The target is a MerR family transcriptional regulator from Gammaproteobacteria.

Target sequence: MLIGRVAELTGATRKAIRHYESIGLIPEPERSGTYRIYNELDVSVIAMIRQAQVLGFTLKELKEIVSIKIKKKNYQLILLVH

Starting minibinder sequence: NEPIELAARRVAKFAEAYKRIPENSENSLEGIQLLVETAVTLFQQAGEEARELAKNNGSDFEEYKDPLKAAFAEIIANIFEIIDEGEELEELLQ

Folding the sequences together gives this model.
């Protein structure tokens, strides 16, 4: 689906969606010619990022969370382990 | 403490959704989609409940932010970890 429909479904602006991509919160979408093509998981992740921002998360905080998951394999840190 | 209890209930609801996903499909697109959609719903419902409680108590929504952010940071981290695991599996299959 195209960015306009994604913005409608997630409540994020087109500018916000492009910004999430540019800072690495979401992967670069597949393209059809010049158009960005988003799948259902992209929509759900964008919606989650938007709701996190509504709750007061900054984009820097969200990027830090992503960076921590990449390093988790090396530190054997499991956030839900009981 | 009411804000901490709200946050704990939302983490528990997410953990319940995660446990209902079959082990052999937890990194599938369908399993990941369900978890992300569950998190969106939980974040929205927690925000709505916290604002209602603050309004009814005459208090500030800011009292609920830090407990909710702490709980949801844990959920967000788990979702991104699961997404990364799914991407690694797809790379191995190609």
């Amino acid at each position: 689906m195209l960015i306009g429909r994604v913005a409608e479904l997630t409540g994020a602006t087109r500018k916000a969606i492009r910004h999430y991509e540019s800072i690495g919160l979401i992967p670069e979408p597949e393209r059809s010619g010049t158009y960005r093509i988003y799948n259902e998981l992209d929509v759900s992740v964008i919606a989650m990022i938007r709701q996190a921002q509504v709750l007061g998360f900054t984009l820097k905080e969200l990027k830090e969370i992503v960076s921590i998951k990449i390093k988790k394999k090396n530190y054997q840190l499991i956030l839900l382990v009981h | 403490n009411e804000p901490i209890e709200l946050a704990a209930r939302r983490v528990a609801k997410f953990a319940e959704a995660y446990k209902r996903i079959p082990e052999n499909s937890e990194n599938s697109l369908e399993g990941i989609q369900l978890l992300v959609e569950t998190a969106v719903t939980l974040f929205q419902q927690a925000g709505e409940e916290a604002r209602e409680l603050a309004k009814n108590n005459g208090s500030d929504f800011e009292e609920y932010k830090d407990p909710l952010k702490a709980a949801f940071a844990e959920i967000i981290a788990n979702i991104f970890e699961i997404i990364d695991e799914g991407e690694e599996l797809e790379e191995l299959l190609q």

All structures and binding outcomes here are computed predictions, not measurements.

Step 1 combines K69R and I79E in binder helix 3. K69 hydrogen-bonds to the target's G56 backbone, lies against F57 and forms a salt bridge with E61, while I79 touches target M48. The variant is predicted to bind far worse than its parent, the best design so far, and is dropped. No reliable pose emerges. A charge beside nonpolar M48 may be costly, but the two substitutions are not separated.

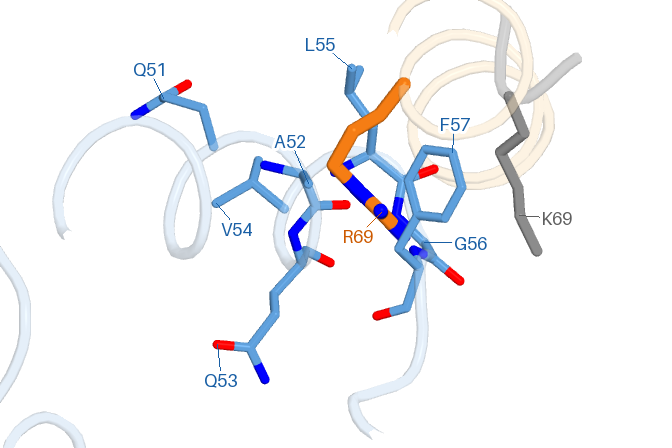
K69R, overlaid on the parent's pose near target L55, G56 and F57, with the old side chain gray, the new one orange and the target blue. In every panel, a dashed line is a polar contact in that particular model; the text goes by what most predictions agree on, which may be fewer bonds.

Step 2 makes G86Y in helix 3, where the glycine has no stable target contact. In a word, the prediction is better, and the variant becomes the parent. Y86 also lacks stable contact, but binder E37 gains a hydrogen bond to target S44, and binder I83 meets target L41. Replacing a flexible glycine may steady the helix.

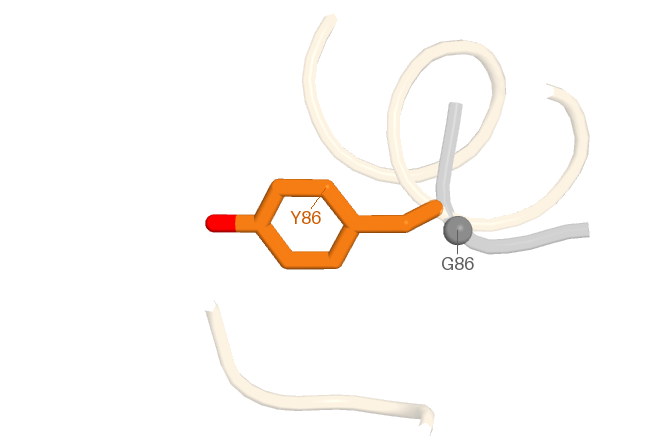
G86Y, with no target residue near enough to show.

Step 3 introduces Q44I in helix 2, replacing a glutamine that rests against target Q51. This is likely a large setback and is not kept. The complex cannot be modelled with confidence; the site may need a polar side chain beside Q51.

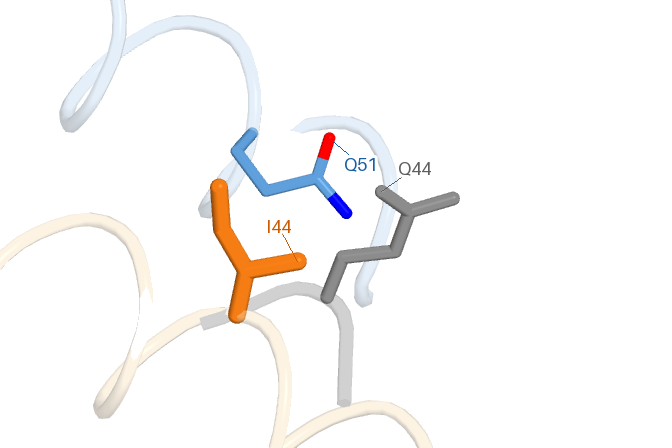
Q44I beside target Q51.

Step 4 pairs F61M with K69L in helix 3. F61 touches target L55, and K69 engages target G56, F57 and E61. With both in the sequence, predicted affinity is far lower, so the parent stays. No dependable pose results. Leucine can form neither of lysine's polar bonds, a plausible cause, although F61M may contribute.

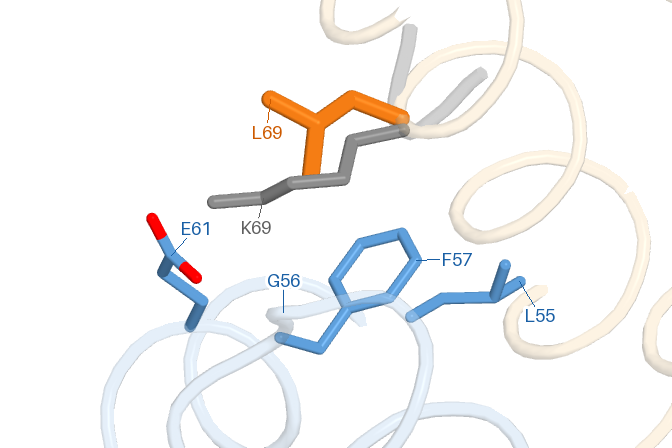
K69L, overlaid on the parent's pose near target L55, G56, F57 and E61.

Step 5 makes K69R alone, at the same lysine facing target G56, F57 and E61. Relative to the parent, the modelled interaction is weaker, and lysine is retained. Arginine preserves the backbone hydrogen bond and salt bridge, but binder E37 loses its bond to target S44, so the bulkier group may shift the binder. The milder loss suggests that I79E added to the damage in step 1.

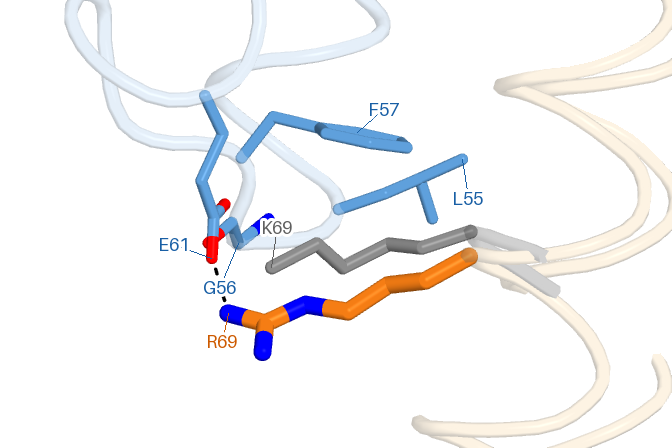
K69R among target L55, G56, F57 and E61.

Step 6 introduces F80L in helix 3, where the ring sits against target M48 and V66. The variant is predicted to bind far worse and is discarded. L80 keeps only M48, and helix 2 loses contacts with target E40, S44 and V45, despite gains elsewhere. Leucine probably underfills this hydrophobic site.

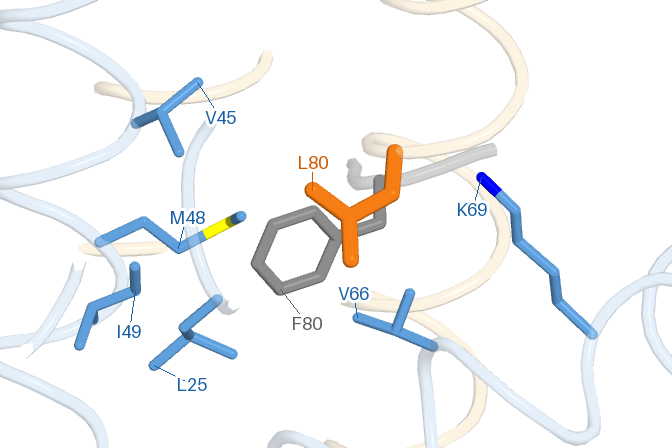
F80L with target L25, V45, M48, I49 and V66.

Step 7 combines F43V in helix 2 with F61W in helix 3. F43 touches target M48, Q51 and L55, and F61 touches L55. The computed verdict is worse, and neither is kept. W61 still meets L55, whereas V43 reaches only Q51. Valine's short reach is a plausible cause, though its effect is not isolated.

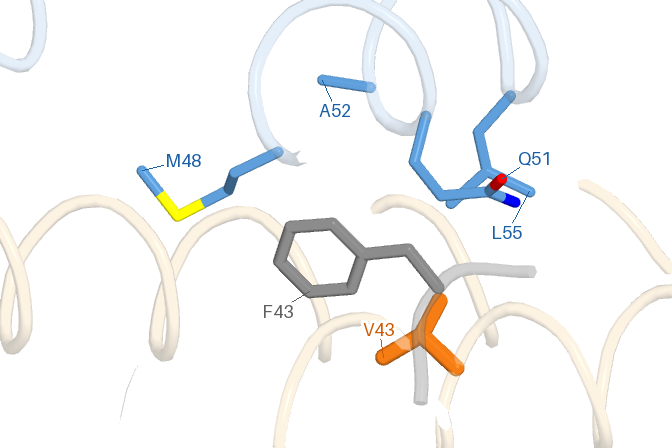
F43V near target M48, Q51, A52 and L55.

Step 8 makes F43Q, replacing the same ring against target M48, Q51 and L55. This is likely an improvement, and it is carried forward. Q43 hydrogen-bonds to the M48 backbone and lies against target Q51 and A52. Glutamine appears to combine sufficient reach with a hydrogen-bond donor that phenylalanine and valine side chains lack.

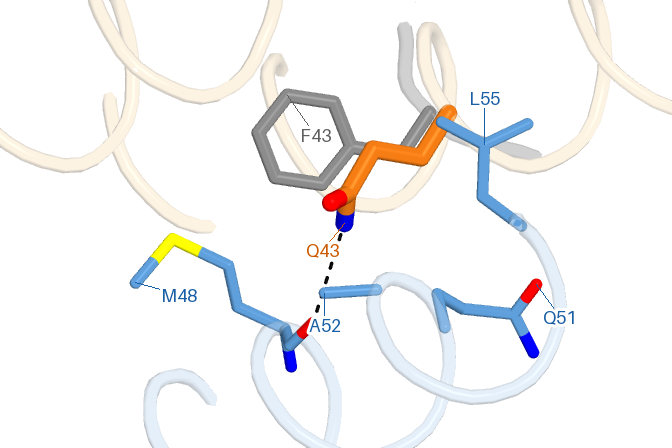
F43Q near target M48, Q51, A52 and L55.

Step 9 introduces Q43R, exchanging the glutamine that engages target M48, Q51 and A52. With arginine in place, affinity is expected to be far lower, and Q43 stays. The model finds no convincing pose. A long, charged side chain may be hard to accommodate so close to the target helix.

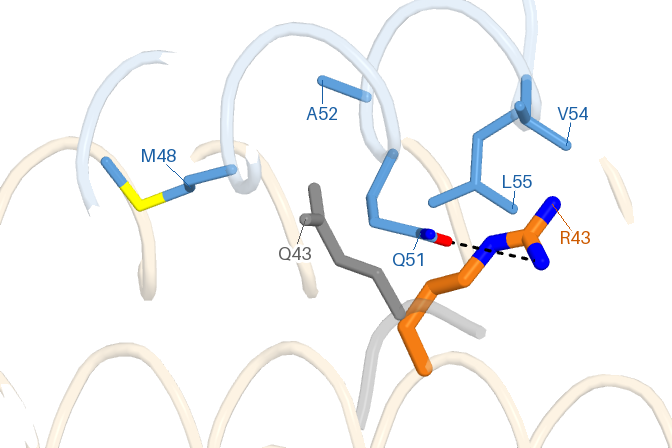
Q43R near target M48, Q51, A52, V54 and L55.

Step 10 pairs A77R with F80Y in helix 3. A77 only grazes target I65, while F80 contacts target V45, M48 and V66. The modelled interaction is stronger, and both substitutions enter the parent. R77 reaches target I68, and Y80 keeps M48 and V66 while hydrogen-bonding to the target's L25 backbone. The added reach, the new hydroxyl or both could be responsible.

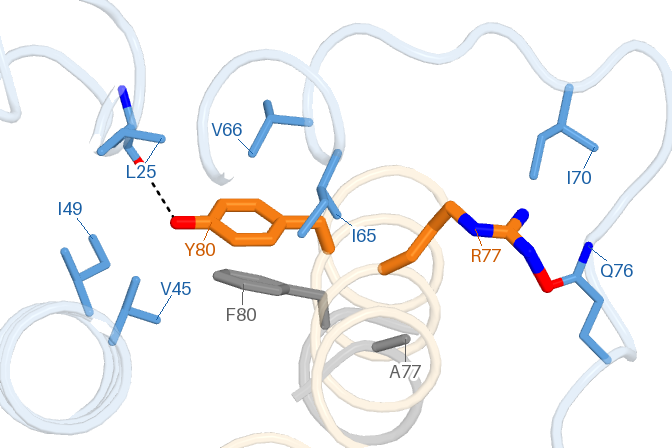
F80Y and A77R with target L25, V45, I65, V66 and I70.

Step 11 makes V40T in helix 2, where valine rests on target A47 and M48. The variant is predicted to bind about as well and is not adopted. T40 keeps both contacts, adds target Q51 and hydrogen-bonds to the M48 backbone. Losses elsewhere, including binder Y80's contact with M48, may offset these gains.

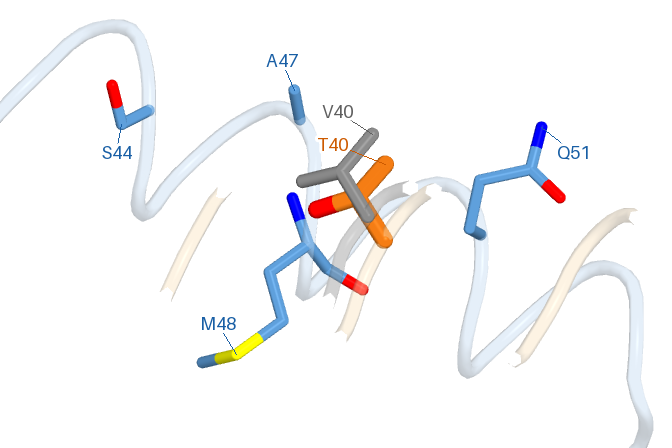
V40T beside target S44, A47, M48 and Q51.

Step 12 introduces A15D in helix 1, at a position without lasting target contact. The prediction is neutral, and the parent stands. D15 likewise makes no lasting contact, which probably explains why the charge is tolerated.

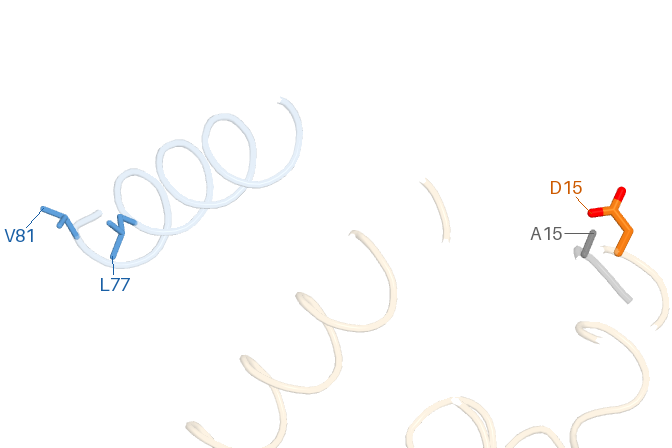
A15D with target L77 and V81.

Step 13 combines F14I in helix 1 with Y80I. F14 has no stable target contact, whereas Y80 engages target L25, M48 and V66. The pair is likely a major setback and is rejected. I14 makes no stable contact either, and I80 retains only V66. Loss of the aromatic ring would fit step 6, although F14I could also disturb the binder's fold.

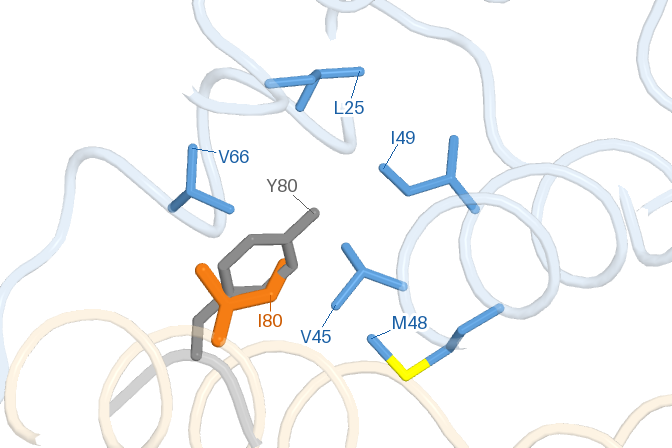
Y80I with target L25, V45, M48, I49 and V66.

Step 14 makes I76Y in helix 3, where isoleucine touches target M48. Once tyrosine is present, computed affinity is far lower, so I76 remains. Y76 contacts target M48, A52, F57 and L62, but binder E37, K65 and F72 lose contact with target S44, G56 and F57, respectively. The large ring may win its own contacts by wedging the surfaces apart.

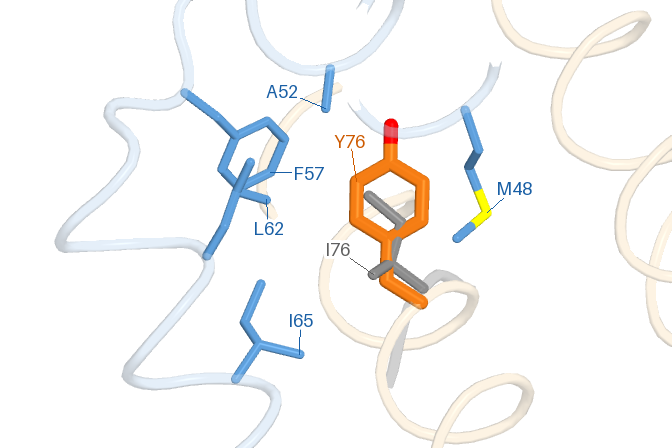
I76Y among target M48, A52, F57, L62 and I65.

Step 15 introduces N78T in helix 3, where the parent's asparagine has no persistent target contact. The predicted interaction is neither stronger nor weaker, and the parent is unchanged. T78 brushes target Y75, and binder D84 gains a salt bridge with target K69. These peripheral contacts seem to add little.

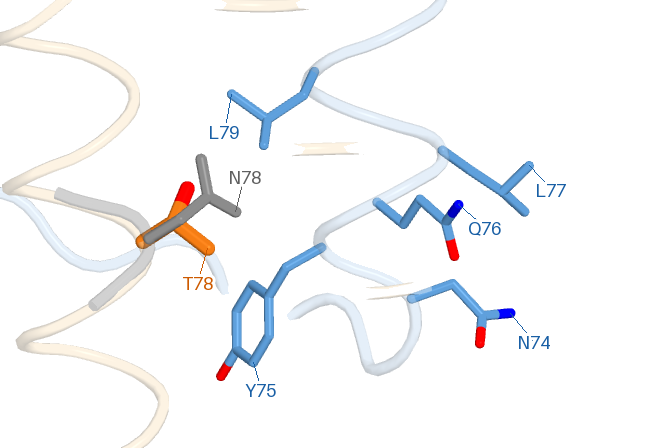
N78T near target N74, Y75 and Q76.

Step 16 makes R77Q, replacing the arginine that lies against target I68. The variant is expected to bind about as well, and R77 is kept. Q77 touches target I65 and I68, suggesting that this position does not need a positive charge.

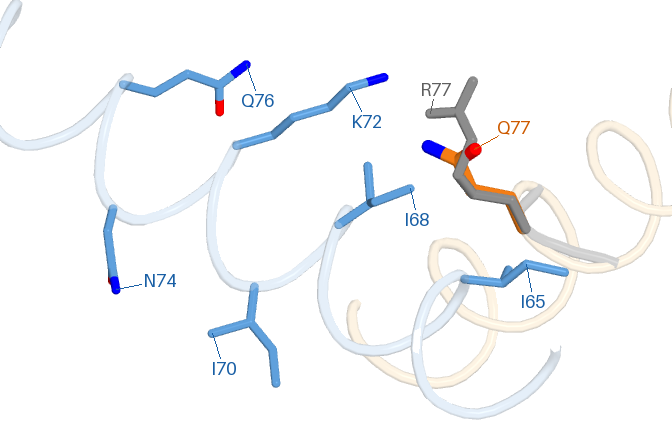
R77Q near target I65, I68 and I70.

Step 17 introduces Q33S in helix 2, where glutamine touches and hydrogen-bonds to target E40. In a word, the computed effect is neutral, and Q33 stays. S33 still touches E40 but bonds to the target's L41 backbone, so one hydrogen bond may compensate for the other.

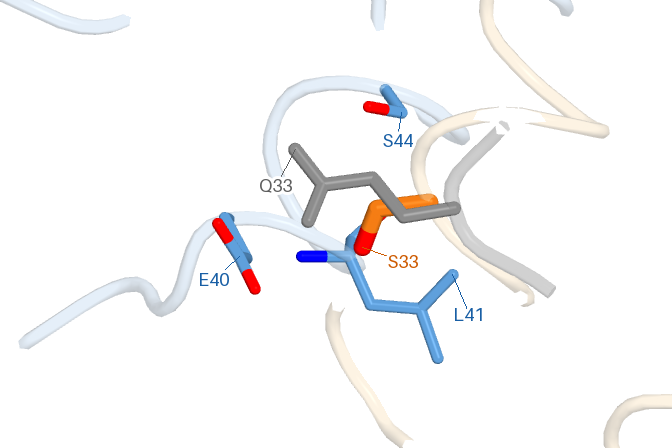
Q33S beside target E40, L41 and S44.

Step 18 pairs F61K with L68A in helix 3. F61 now only skims target L55, while L68 sits against it. This is likely a large setback, and both are discarded. Neither new residue holds a target contact, and helix 2 loses interactions with target E40, S44 and V45. Uncovering L55 or loosening the binder's own core could explain the loss, which cannot be assigned to either substitution alone.

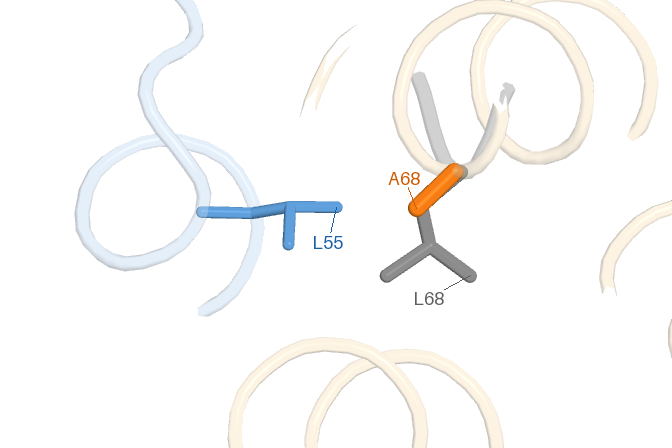
L68A beside target L55.

The best design carries F43Q, A77R, F80Y and G86Y. Its interface is modelled with confidence, and it is predicted to bind far better than the starting design.

Final sequence: NEPIELAARRVAKFAEAYKRIPENSENSLEGIQLLVETAVTLQQQAGEEARELAKNNGSDFEEYKDPLKAAFAEIIRNIYEIIDEYEELEELLQ

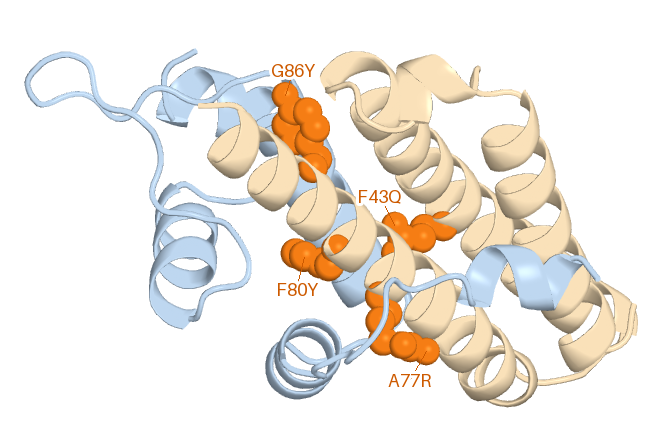
The final complex, with the target pale blue, the binder pale orange and the side chains that differ from the start as orange spheres.

The predictions favor a binder whose helices 2 and 3 cover a hydrophobic target surface while supplying a few well-placed polar groups. Binder L29 and I32 cover target L41; binder V36, A39, V40, I76 and I79 surround target M48; and binder L68, F72 and A73 cover target L55 and F57. Position 80 favors an aromatic ring, with tyrosine also reaching the target's L25 backbone. Among the residues tried, glutamine is preferred at 43 and 44, and lysine at 69, opposite target G56 and E61. Tyrosine is favored over glycine at 86, apparently indirectly, while positions 15, 33, 40, 77 and 78 tolerate the alternatives tested.

The predictions disfavor arginine at 43 or 69, isoleucine at 44, a bulky tyrosine at 76 and a smaller aliphatic residue at 80. Less certainly, because the evidence comes from paired substitutions, they also disfavor a negative charge at 79 and the loss of hydrophobic side chains at 61 and 68, beside target L55.